# Mutations at the interface of an antibody Fv and a Cro/CI family regulator

The target is a Cro/CI family transcriptional regulator from Alphaproteobacteria.

Target sequence: MRRRNMDLRLVVGANIRALREARGVPQDELAHVAEIHPTYLSGIENGKRNISLRVLERLAAALVVSEAELVRRKNQ

Starting Fv, with heavy chain (HC) and light chain (LC) each numbered sequentially: VH: QVQLVQSGAEVKKPGASVKVSCKASGYTFTYYFINWMRQAPGQGLEWMGWIAVKKGETTYADKFQGRVTFTLDTSISTAYMELSRLRSDDTAVYYCARSLNPGAPLDYWGQGTLVTVSS VL: DVVMTQSPLSLPVTLGQPASISCRSSQSLLNEYGADLLHWYLQKPGQSPQLLIYLVSKRSSGVPDRFSGSGSGTDFTLKISRVEAEDVGVYYCMQTVQDPYTFGQGTKLEIK

This is the structural model for those sequences.
């Protein structure tokens, strides 16, 4: 099976989870600060959601990173 | 709604200590950091450090290292700042404020506690 | 320590006119994740400071859109497009990129 570029939703979800966990921020509190439901954030972190640019912006702000960092592929 | 309520004004003599409380409500206390600042009369703001409520980890600005201690009572959602060996130039309004993590903005502030140190 | 230098320190403004406040840092405020960790606070007379703008340009909840922030690296600006009476107070920039966190000296905005 060929390796493929990971689905961008999975990339963004993994980046959000890694940054949140490194900061010790609980998932429900990140969701609260980003003004989204905790179940929705769980779906985002698991790569199951297409998110708006506005949600991306709020998550980046809450994690104190650029929006570019949230979409960055690790091998880029 | 998020609220940080601080203890009342204090008058102290040089050499004494003061302990200011900061009681949080309207959010989960253990998810945030509590930062402490002070403002001398007619002067600007000065950051003293933070405490990570969940882990109890502290950072103190070098200027206050050895004189300031941050503590918690999580059962009543309260943070404390104790400043020892007070001098007249410690006269200031002391503020607590929360942040989600290091580098995040201080989004909610307490009302301030005036500490006056006079001989 | 990162030194934050505000200009001007005193800002008398005619009601309804624009205002601009500069904040310069002695070193870059860019973190390892590409964000500039520069925030603006307003301290109205007799009140605690309140968050106005964070991460250079993001308005805190309830802040009117006549307030805007810009800049990058070491040079940052807060603008008020039309000053209102309720805007009176002292404005502080603050960096949170490294310990100790530091504030600018403050800019006192007054209606002349």
């Amino acid at each position: 099976m060929r390796r493929r570029n990971m689905d961008l939703r999975l990339v963004v979800g993994a980046n959000i989870r890694a940054l949140r966990e490194a900061r010790g921020v609980p998932q429900d509190e990140l969701a609260h600060v980003a003004e989204i439901h905790p179940t929705y954030l769980s779906g985002i972190e698991n790569g199951k959601r297409n998110i708006s640019l506005r949600v991306l912006e709020r998550l980046a702000a809450a994690l104190v990173v650029s929006e570019a960092e949230l979409v960055r592929r690790k091998n880029q | 709604q998020v609220q940080l309520v601080q203890s009342g004004a204090e008058v102290k003599k040089p050499g004494a200590s003061v302990k200011v409380s900061c009681k949080a409500s309207g959010y989960t206390f253990t998810y945030y950091f509590i930062n402490w600042m002070r403002q001398a009369p007619g002067q600007g703001l000065e950051w003293m450090g933070w405490i990570a409520v969940k882990k109890g980890e502290t950072t103190y600005a070098d200027k206050f290292q050895g004189r300031v201690t941050f503590t918690l009572d999580t059962s009543i959602s309260t943070a404390y700042m104790e400043l020892s060996r007070l001098r007249s130039d410690d006269t200031a309004v002391y503020y607590c404020a929360r942040s989600l993590n290091p580098g995040a903005p201080l989004d909610y502030w307490g009302q301030g506690t005036l500490v006056t140190v006079s001989s | 320590d990162v030194v934050m230098t505000q200009s001007p320190l005193s800002l008398p403004v005619t009601l309804g006119q624009p205002a601009s406040i500069s904040c310069r840092s002695s070193q870059s405020l860019l973190n390892e994740y590409g964000a500039d960790l520069l925030h603006w606070y307003l301290q109205k007379p007799g009140q605690s400071p309140q968050l106005l703008i964070y991460l250079v340009s993001k308005r805190s909840s309830g802040v009117p859109d006549r307030f805007s922030g810009s800049g990058s690296g070491t040079d940052f600006t807060l603008k008020i497009s039309r000053v209102e009476a309720e805007d009176v107070g002292v404005y502080y920039c603050m960096q949170t990129v490294q310990d100790p966190y530091t504030f600018g000296q403050g800019t006192k905005l007054e209606i002349k």

All structures and binding outcomes here are computed predictions, not measurements.

## HC CDR3 and LC CDR1

The predicted effect of HC L100I with LC Y33A on affinity is strongly detrimental relative to the starting design, the initial reference. In that design, HC Leu100 rests against target Val25, Val33 and Ala62. LC Tyr33 covers target Leu19, Val65 and Glu69 while its backbone hydrogen bonds to target Ser66. The mutant cannot be placed reliably. Losing the ring plausibly costs substantial packing, although either mutation could be responsible.

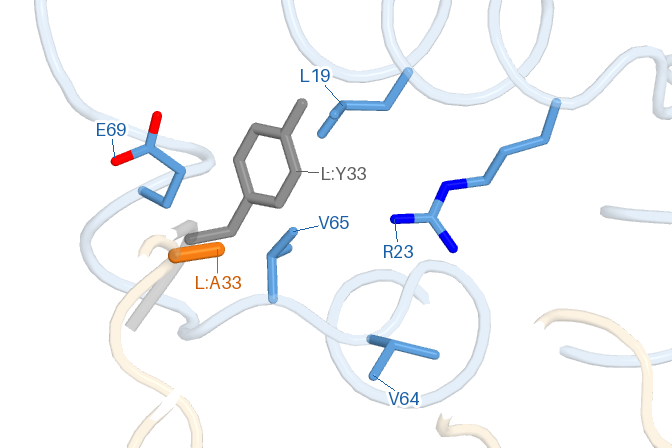
LC Y33A beside target Leu19, Val65 and Glu69, with the old side chain gray, the new one orange and target residues blue. These views use one predicted model apiece and draw its polar contacts as dashes; the discussion ignores those that don't recur across predictions.

HC S99A and G103Q together boost predicted binding, and this mutant becomes the reference. HC position 99 makes no lasting target contact before or after. HC Gly103 only grazes target Val64, whereas the longer, polar glutamine hydrogen bonds to target Arg23. That bond may outweigh the contact HC Leu100 loses with target Val33, but the two mutations are not separated.

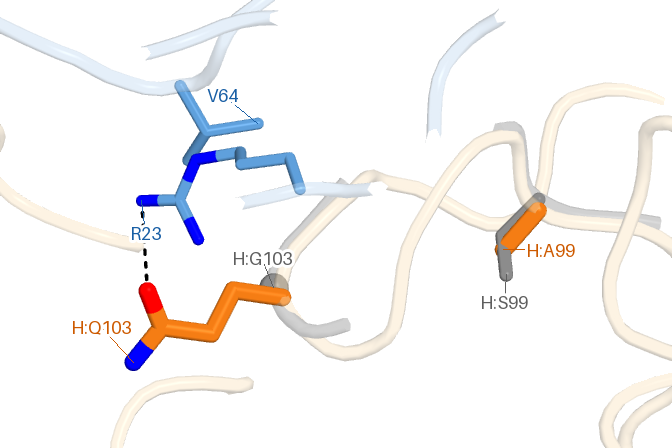
HC G103Q and S99A with target Arg23 and Val64.

Once HC N101I is introduced, the modeled interaction strengthens, and the mutation is carried forward. Asparagine lies against target Arg23 alone, while isoleucine also reaches target Leu63 and Val64. Covering this nonpolar patch appears to be worth more than the accompanying losses: HC Tyr31 no longer touches or hydrogen bonds to target Asp28, and HC Gln103 gives up its bond to target Arg23.

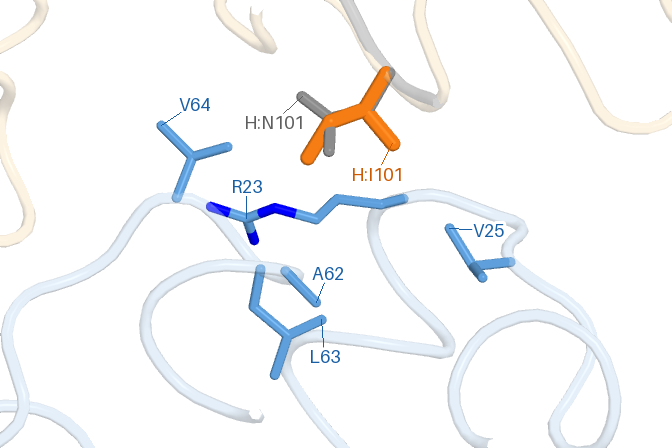
HC N101I with target Arg23, Leu63 and Val64.

With HC Q103G, LC N31H and LC A35V, predicted association seems to deteriorate sharply. LC His31 fails to replace the asparagine's hydrogen bond to the target Val64 backbone. LC Val35 keeps the contact with target Val65 and adds Val64, but LC Leu37 loses its own contact there. HC position 103 stays peripheral. Disturbance of a closely fitted LC loop is one plausible cause.

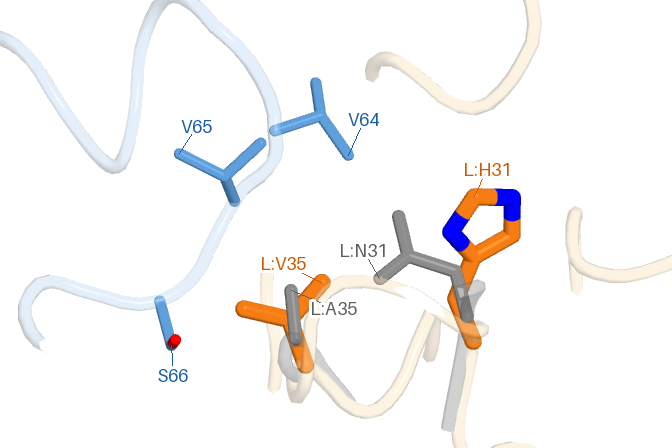
LC A35V and N31H with target Val64, Val65 and Ser66.

## HC CDR3 and the LC CDR2 region

Swapping in HC L100I, HC A104R and LC Y54F gives a much weaker predicted binder. HC Ile100 retains target Val25 and adds Glu29. HC Arg104, replacing an alanine that skims target Val64, meets target Ala62 and Val64 and hydrogen bonds to the Ala61 backbone. LC position 54 stays marginal at target Ala61, and LC Ala35 gains target Val64. These added contacts do not explain the decline.

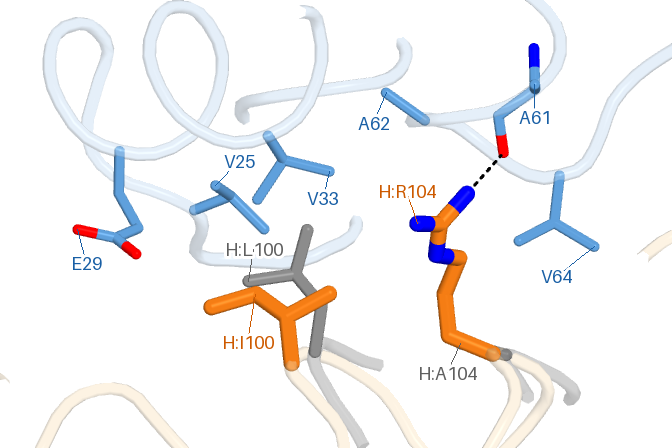
HC L100I and A104R with target Val25, Glu29, Ala61, Ala62 and Val64.

The expected effect of HC I101E on affinity is strongly detrimental. Glutamate forms a salt bridge with target Arg23 and still touches Val64, but loses Leu63. The charge pairing probably cannot repay the cost of drawing a carboxylate out of water onto a largely nonpolar patch.

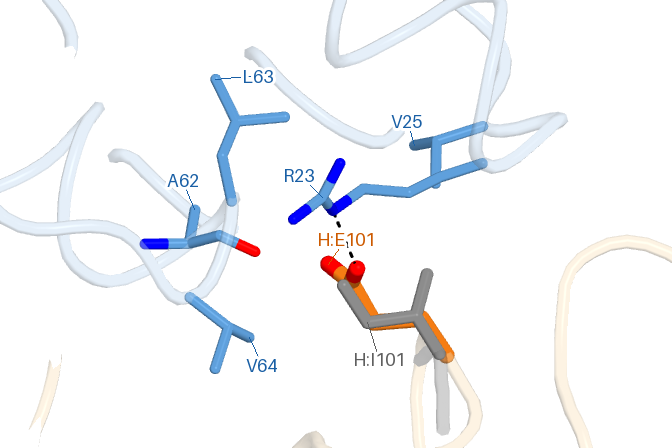
HC I101E with target Arg23, Leu63 and Val64.

LC Y33V, L55F and K58S together greatly reduce predicted binding. In the reference, LC Leu55 and Lys58 both rest on target Ala61, and the lysine forms salt bridges with target Glu57 and Glu67. No dependable model of the mutant complex emerges. Serine cannot supply those salt bridges, and valine is probably too short to replace the LC Tyr33 ring, but individual contributions remain unknown.

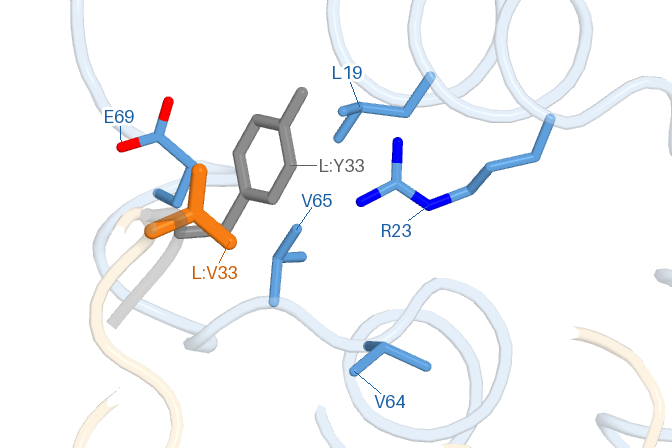
LC Y33V with target Leu19, Val65 and Glu69.

Once HC Y32K, HC A104W and LC K58I are introduced, the computed interaction weakens severely. The binding orientation becomes uncertain, leaving only the old contacts as a guide. HC Tyr32 lies against target Glu29 and hydrogen bonds to it, and LC Lys58 pairs with the target glutamates. Both are replaced, while tryptophan may crowd the space beside target Val64.

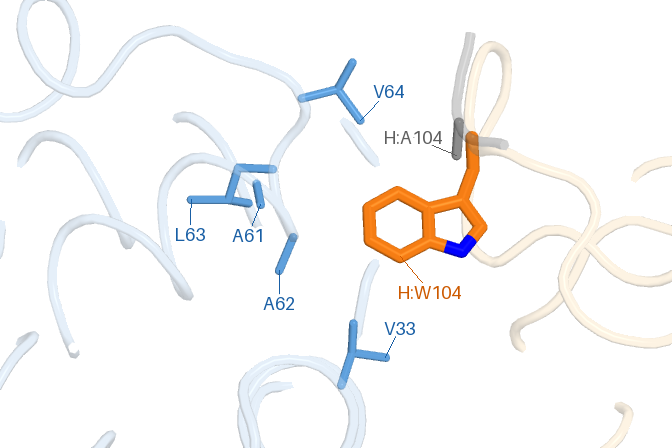
HC A104W with target Ala61, Ala62 and Val64.

## The CDR1 loops and HC CDR3

With LC Y33R, modeled association seems to deteriorate. Arginine preserves the packing against target Leu19, Val65 and Glu69 and the hydrogen bonds to Ser66, and adds a salt bridge to Glu69. It also brings positive charge close to target Arg23. That repulsion, perhaps with the loss of a rigid aromatic surface, appears to outweigh the new pairing.

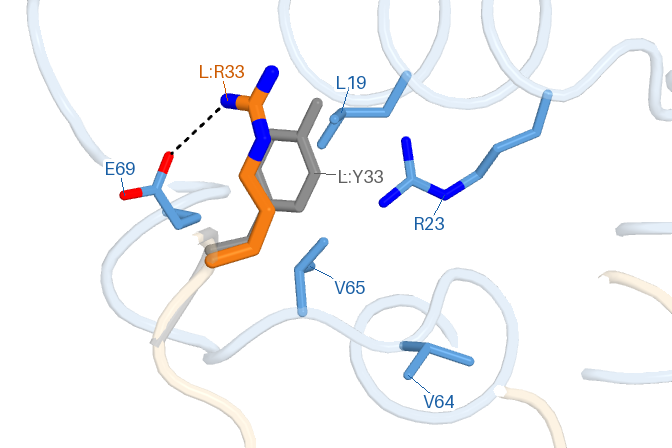
LC Y33R with target Leu19, Arg23, Val65 and Glu69.

Swapping in HC A99S and I101N, both reversions, yields a weaker predicted binder. HC position 99 again has no stable target contact. HC Asn101 keeps target Arg23 but releases Leu63 and Val64. This mirrors the earlier gain from HC N101I alone and suggests that the lost nonpolar contact accounts for at least part of the decline.

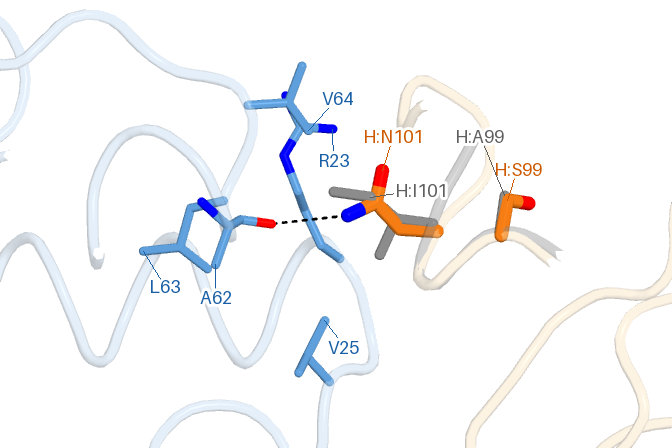
HC I101N and A99S with target Arg23, Leu63 and Val64.

The predicted effect of HC Y31L with L100V is highly unfavorable for affinity. HC Leu31 keeps target Glu29 but loses Pro26, and HC Val100 contacts target Val33 in place of Val25. Aromatic rings often stack well on proline, and valine has less reach than leucine, so either mutation could loosen the fit.

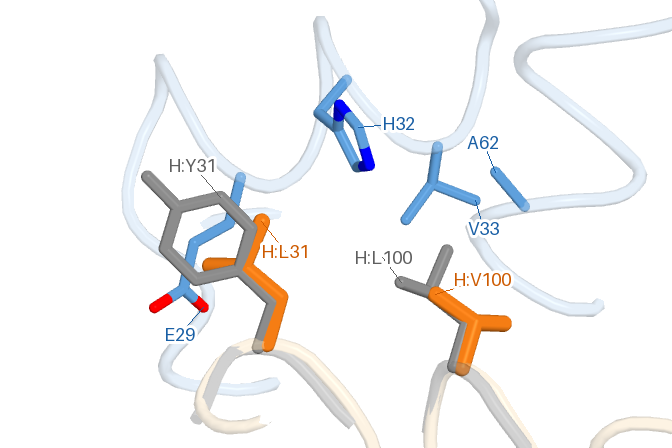
HC Y31L and L100V with target Glu29, His32, Val33 and Ala62, the old binder overlaid on the new pose.

LC Y33P, Y54R and L55G together cut predicted binding drastically. The mutant has no trustworthy placement on the target. Proline lacks a backbone NH and restricts loop shape, which could disrupt the bonds to target Ser66 in addition to removing the aromatic ring. Glycine deletes the leucine side chain that meets target Ala61, and arginine adds charge nearby.

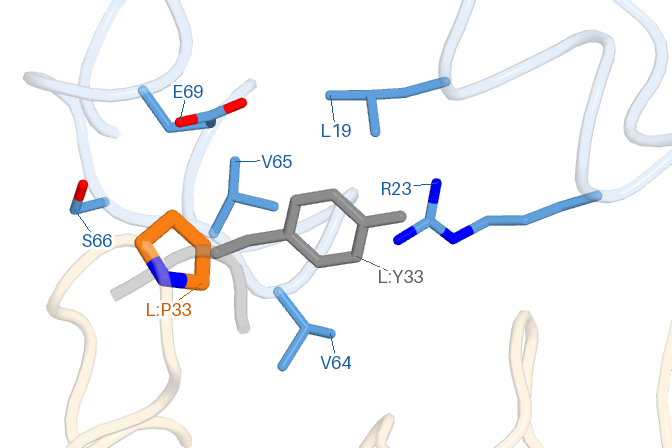
LC Y33P with target Leu19, Val65, Ser66 and Glu69.

Once HC I101Y and LC G34L are introduced, the predicted interaction weakens greatly. Here too, the complex cannot be modeled with confidence. Tyrosine may be too large for the site HC Ile101 occupies among target Arg23, Leu63 and Val64. Alternatively, leucine may strain the loop at LC Gly34, which only brushes target Ser66.

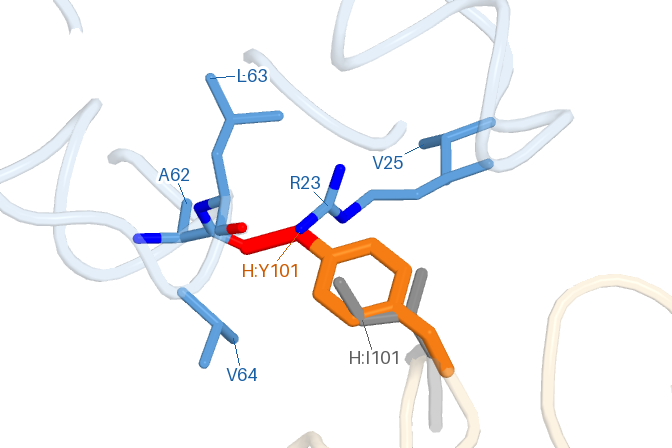
HC I101Y with target Arg23, Leu63 and Val64.

With HC Y31F, HC I101T and LC G34A, computed association seems to deteriorate markedly. HC Phe31 preserves the contacts with target Pro26 and Glu29, and LC Ala34, like glycine, hardly reaches target Serine 66. The clearest change is at HC Thr101, which retains target Arg23 but loses Leu63 and Val64. This smaller, more polar residue is a likely contributor, though a backbone preference for glycine at LC position 34 is also possible.

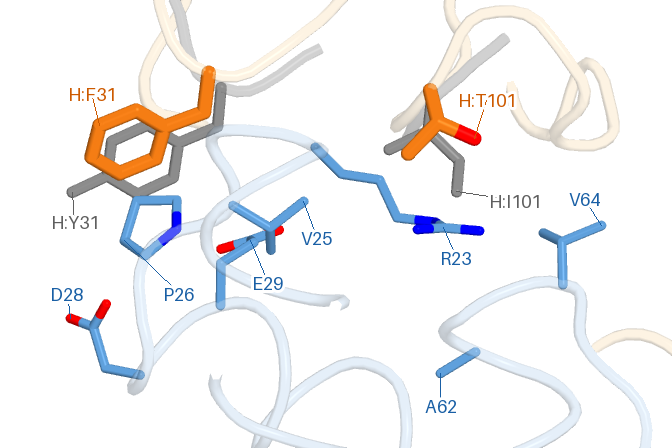
HC I101T and Y31F with target Arg23, Pro26, Glu29 and Val64.

## LC CDR1 and the HC loops

Swapping in HC A52K, LC Y33F and LC L37V produces a stronger predicted binder, which becomes the reference. LC Phe33 keeps the tyrosine's packing on target Leu19, Val65 and Glu69 and its backbone bonds to Ser66, so the hydroxyl appears dispensable. LC Val37 still meets target Val64, and HC position 52 has no persistent target contact in either form. The contacts do not reveal the source of the gain.

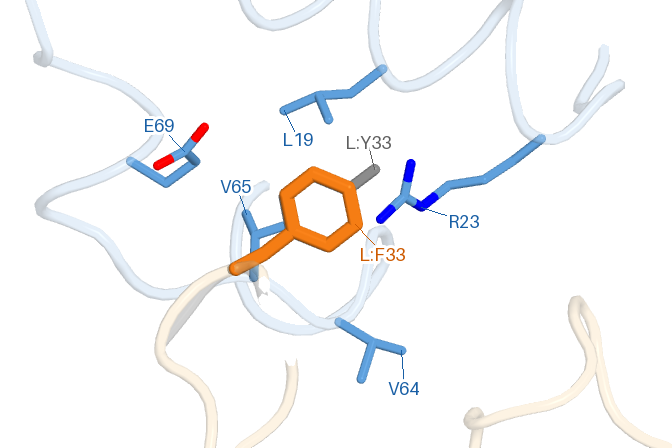
LC Y33F with target Leu19, Val65 and Glu69.

The expected effect of HC Q103G with LC D36N on affinity is detrimental. HC position 103 only skims target Val64 as either residue, and LC position 36 makes no consistent target contact. Direct contacts therefore offer no explanation, though greater loop flexibility or the loss of a negative charge could act indirectly.

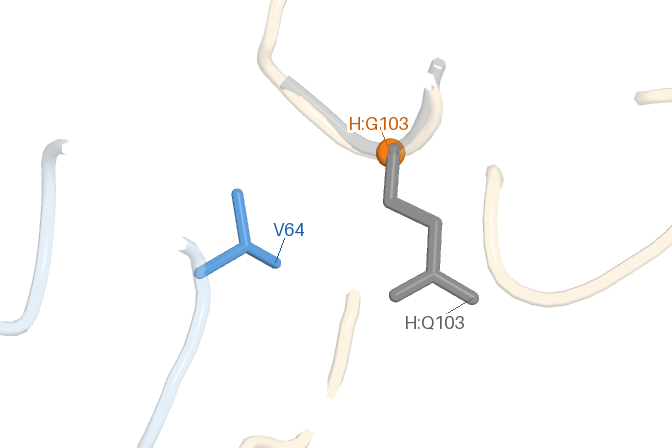
HC Q103G with target Val64.

HC Y32F and I101V together sharply reduce predicted binding. Lacking the hydroxyl, HC Phe32 loses the hydrogen bond to target Glu29 and lies against Val33 instead. HC Val101 keeps target Arg23 but no longer reaches Leu63 or Val64. HC Tyr31 regains its hydrogen bond to target Asp28, apparently without compensating. Both mutations are chemically conservative, yet each removes a contact, and either may contribute.

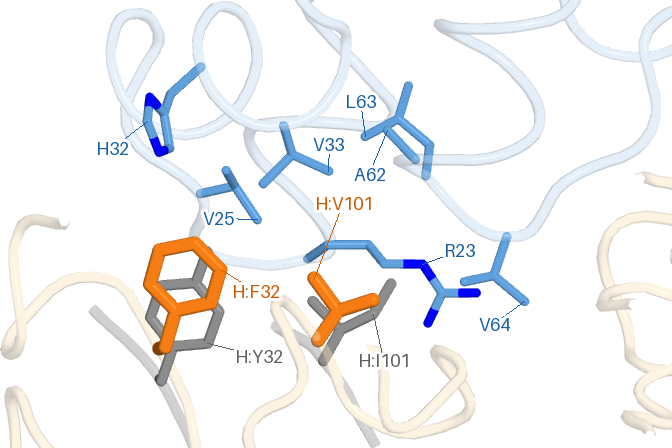
HC I101V and Y32F with target Arg23, Val33, Leu63 and Val64.

## The whole interface

The best design overall carries HC A52K, S99A, N101I and G103Q with LC Y33F and L37V. It is predicted to bind far better than the starting Fv, and its interface is modeled with confidence.

Its sequence: VH: QVQLVQSGAEVKKPGASVKVSCKASGYTFTYYFINWMRQAPGQGLEWMGWIKVKKGETTYADKFQGRVTFTLDTSISTAYMELSRLRSDDTAVYYCARALIPQAPLDYWGQGTLVTVSS VL: DVVMTQSPLSLPVTLGQPASISCRSSQSLLNEFGADVLHWYLQKPGQSPQLLIYLVSKRSSGVPDRFSGSGSGTDFTLKISRVEAEDVGVYYCMQTVQDPYTFGQGTKLEIK

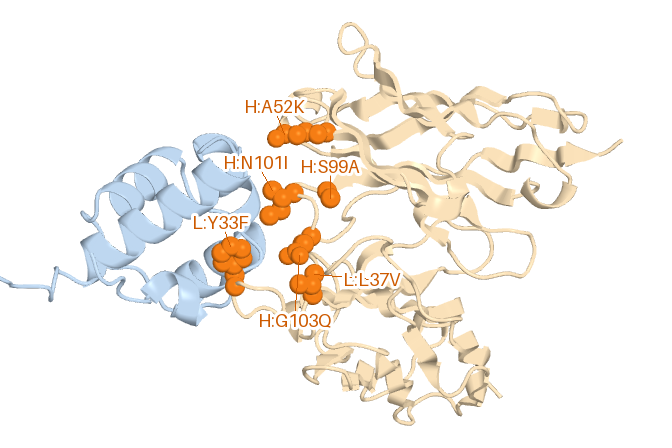
The whole final complex, with the target pale blue, the binder pale orange and side chains that differ from the start as orange spheres.

The predictions favor closely fitted nonpolar contact around target Leu63, Val64 and Val65. The clearest preference is for isoleucine at HC position 101, the only residue tried there that is seen to reach target Leu63. LC position 33 favors an aromatic ring against target Leu19, Val65 and Glu69, with its backbone free to bond to Ser66. HC Leu100 on target Val25 and Val33, HC Tyr31 on target Pro26, LC Ala35 on target Val65, LC Val37 on target Val64 and LC Leu55 on target Ala61 extend the packing.

The favored designs also retain polar anchors: the HC Tyr32 hydroxyl to target Glu29, the LC Asn31 amide to the target Val64 backbone, and the LC Lys58 charge to target Glu57 and Glu67. Support for these anchors, for the surrounding packing residues and for keeping HC Gln103 comes only from combined mutations.

The predictions argue against glutamate at HC position 101 and arginine at LC position 33, even though each forms a salt bridge. Less directly, they disfavor smaller or much bulkier residues at HC position 101, small residues or proline at LC position 33, β-branched residues at HC position 100, and enlarging HC Ala104 or LC Gly34.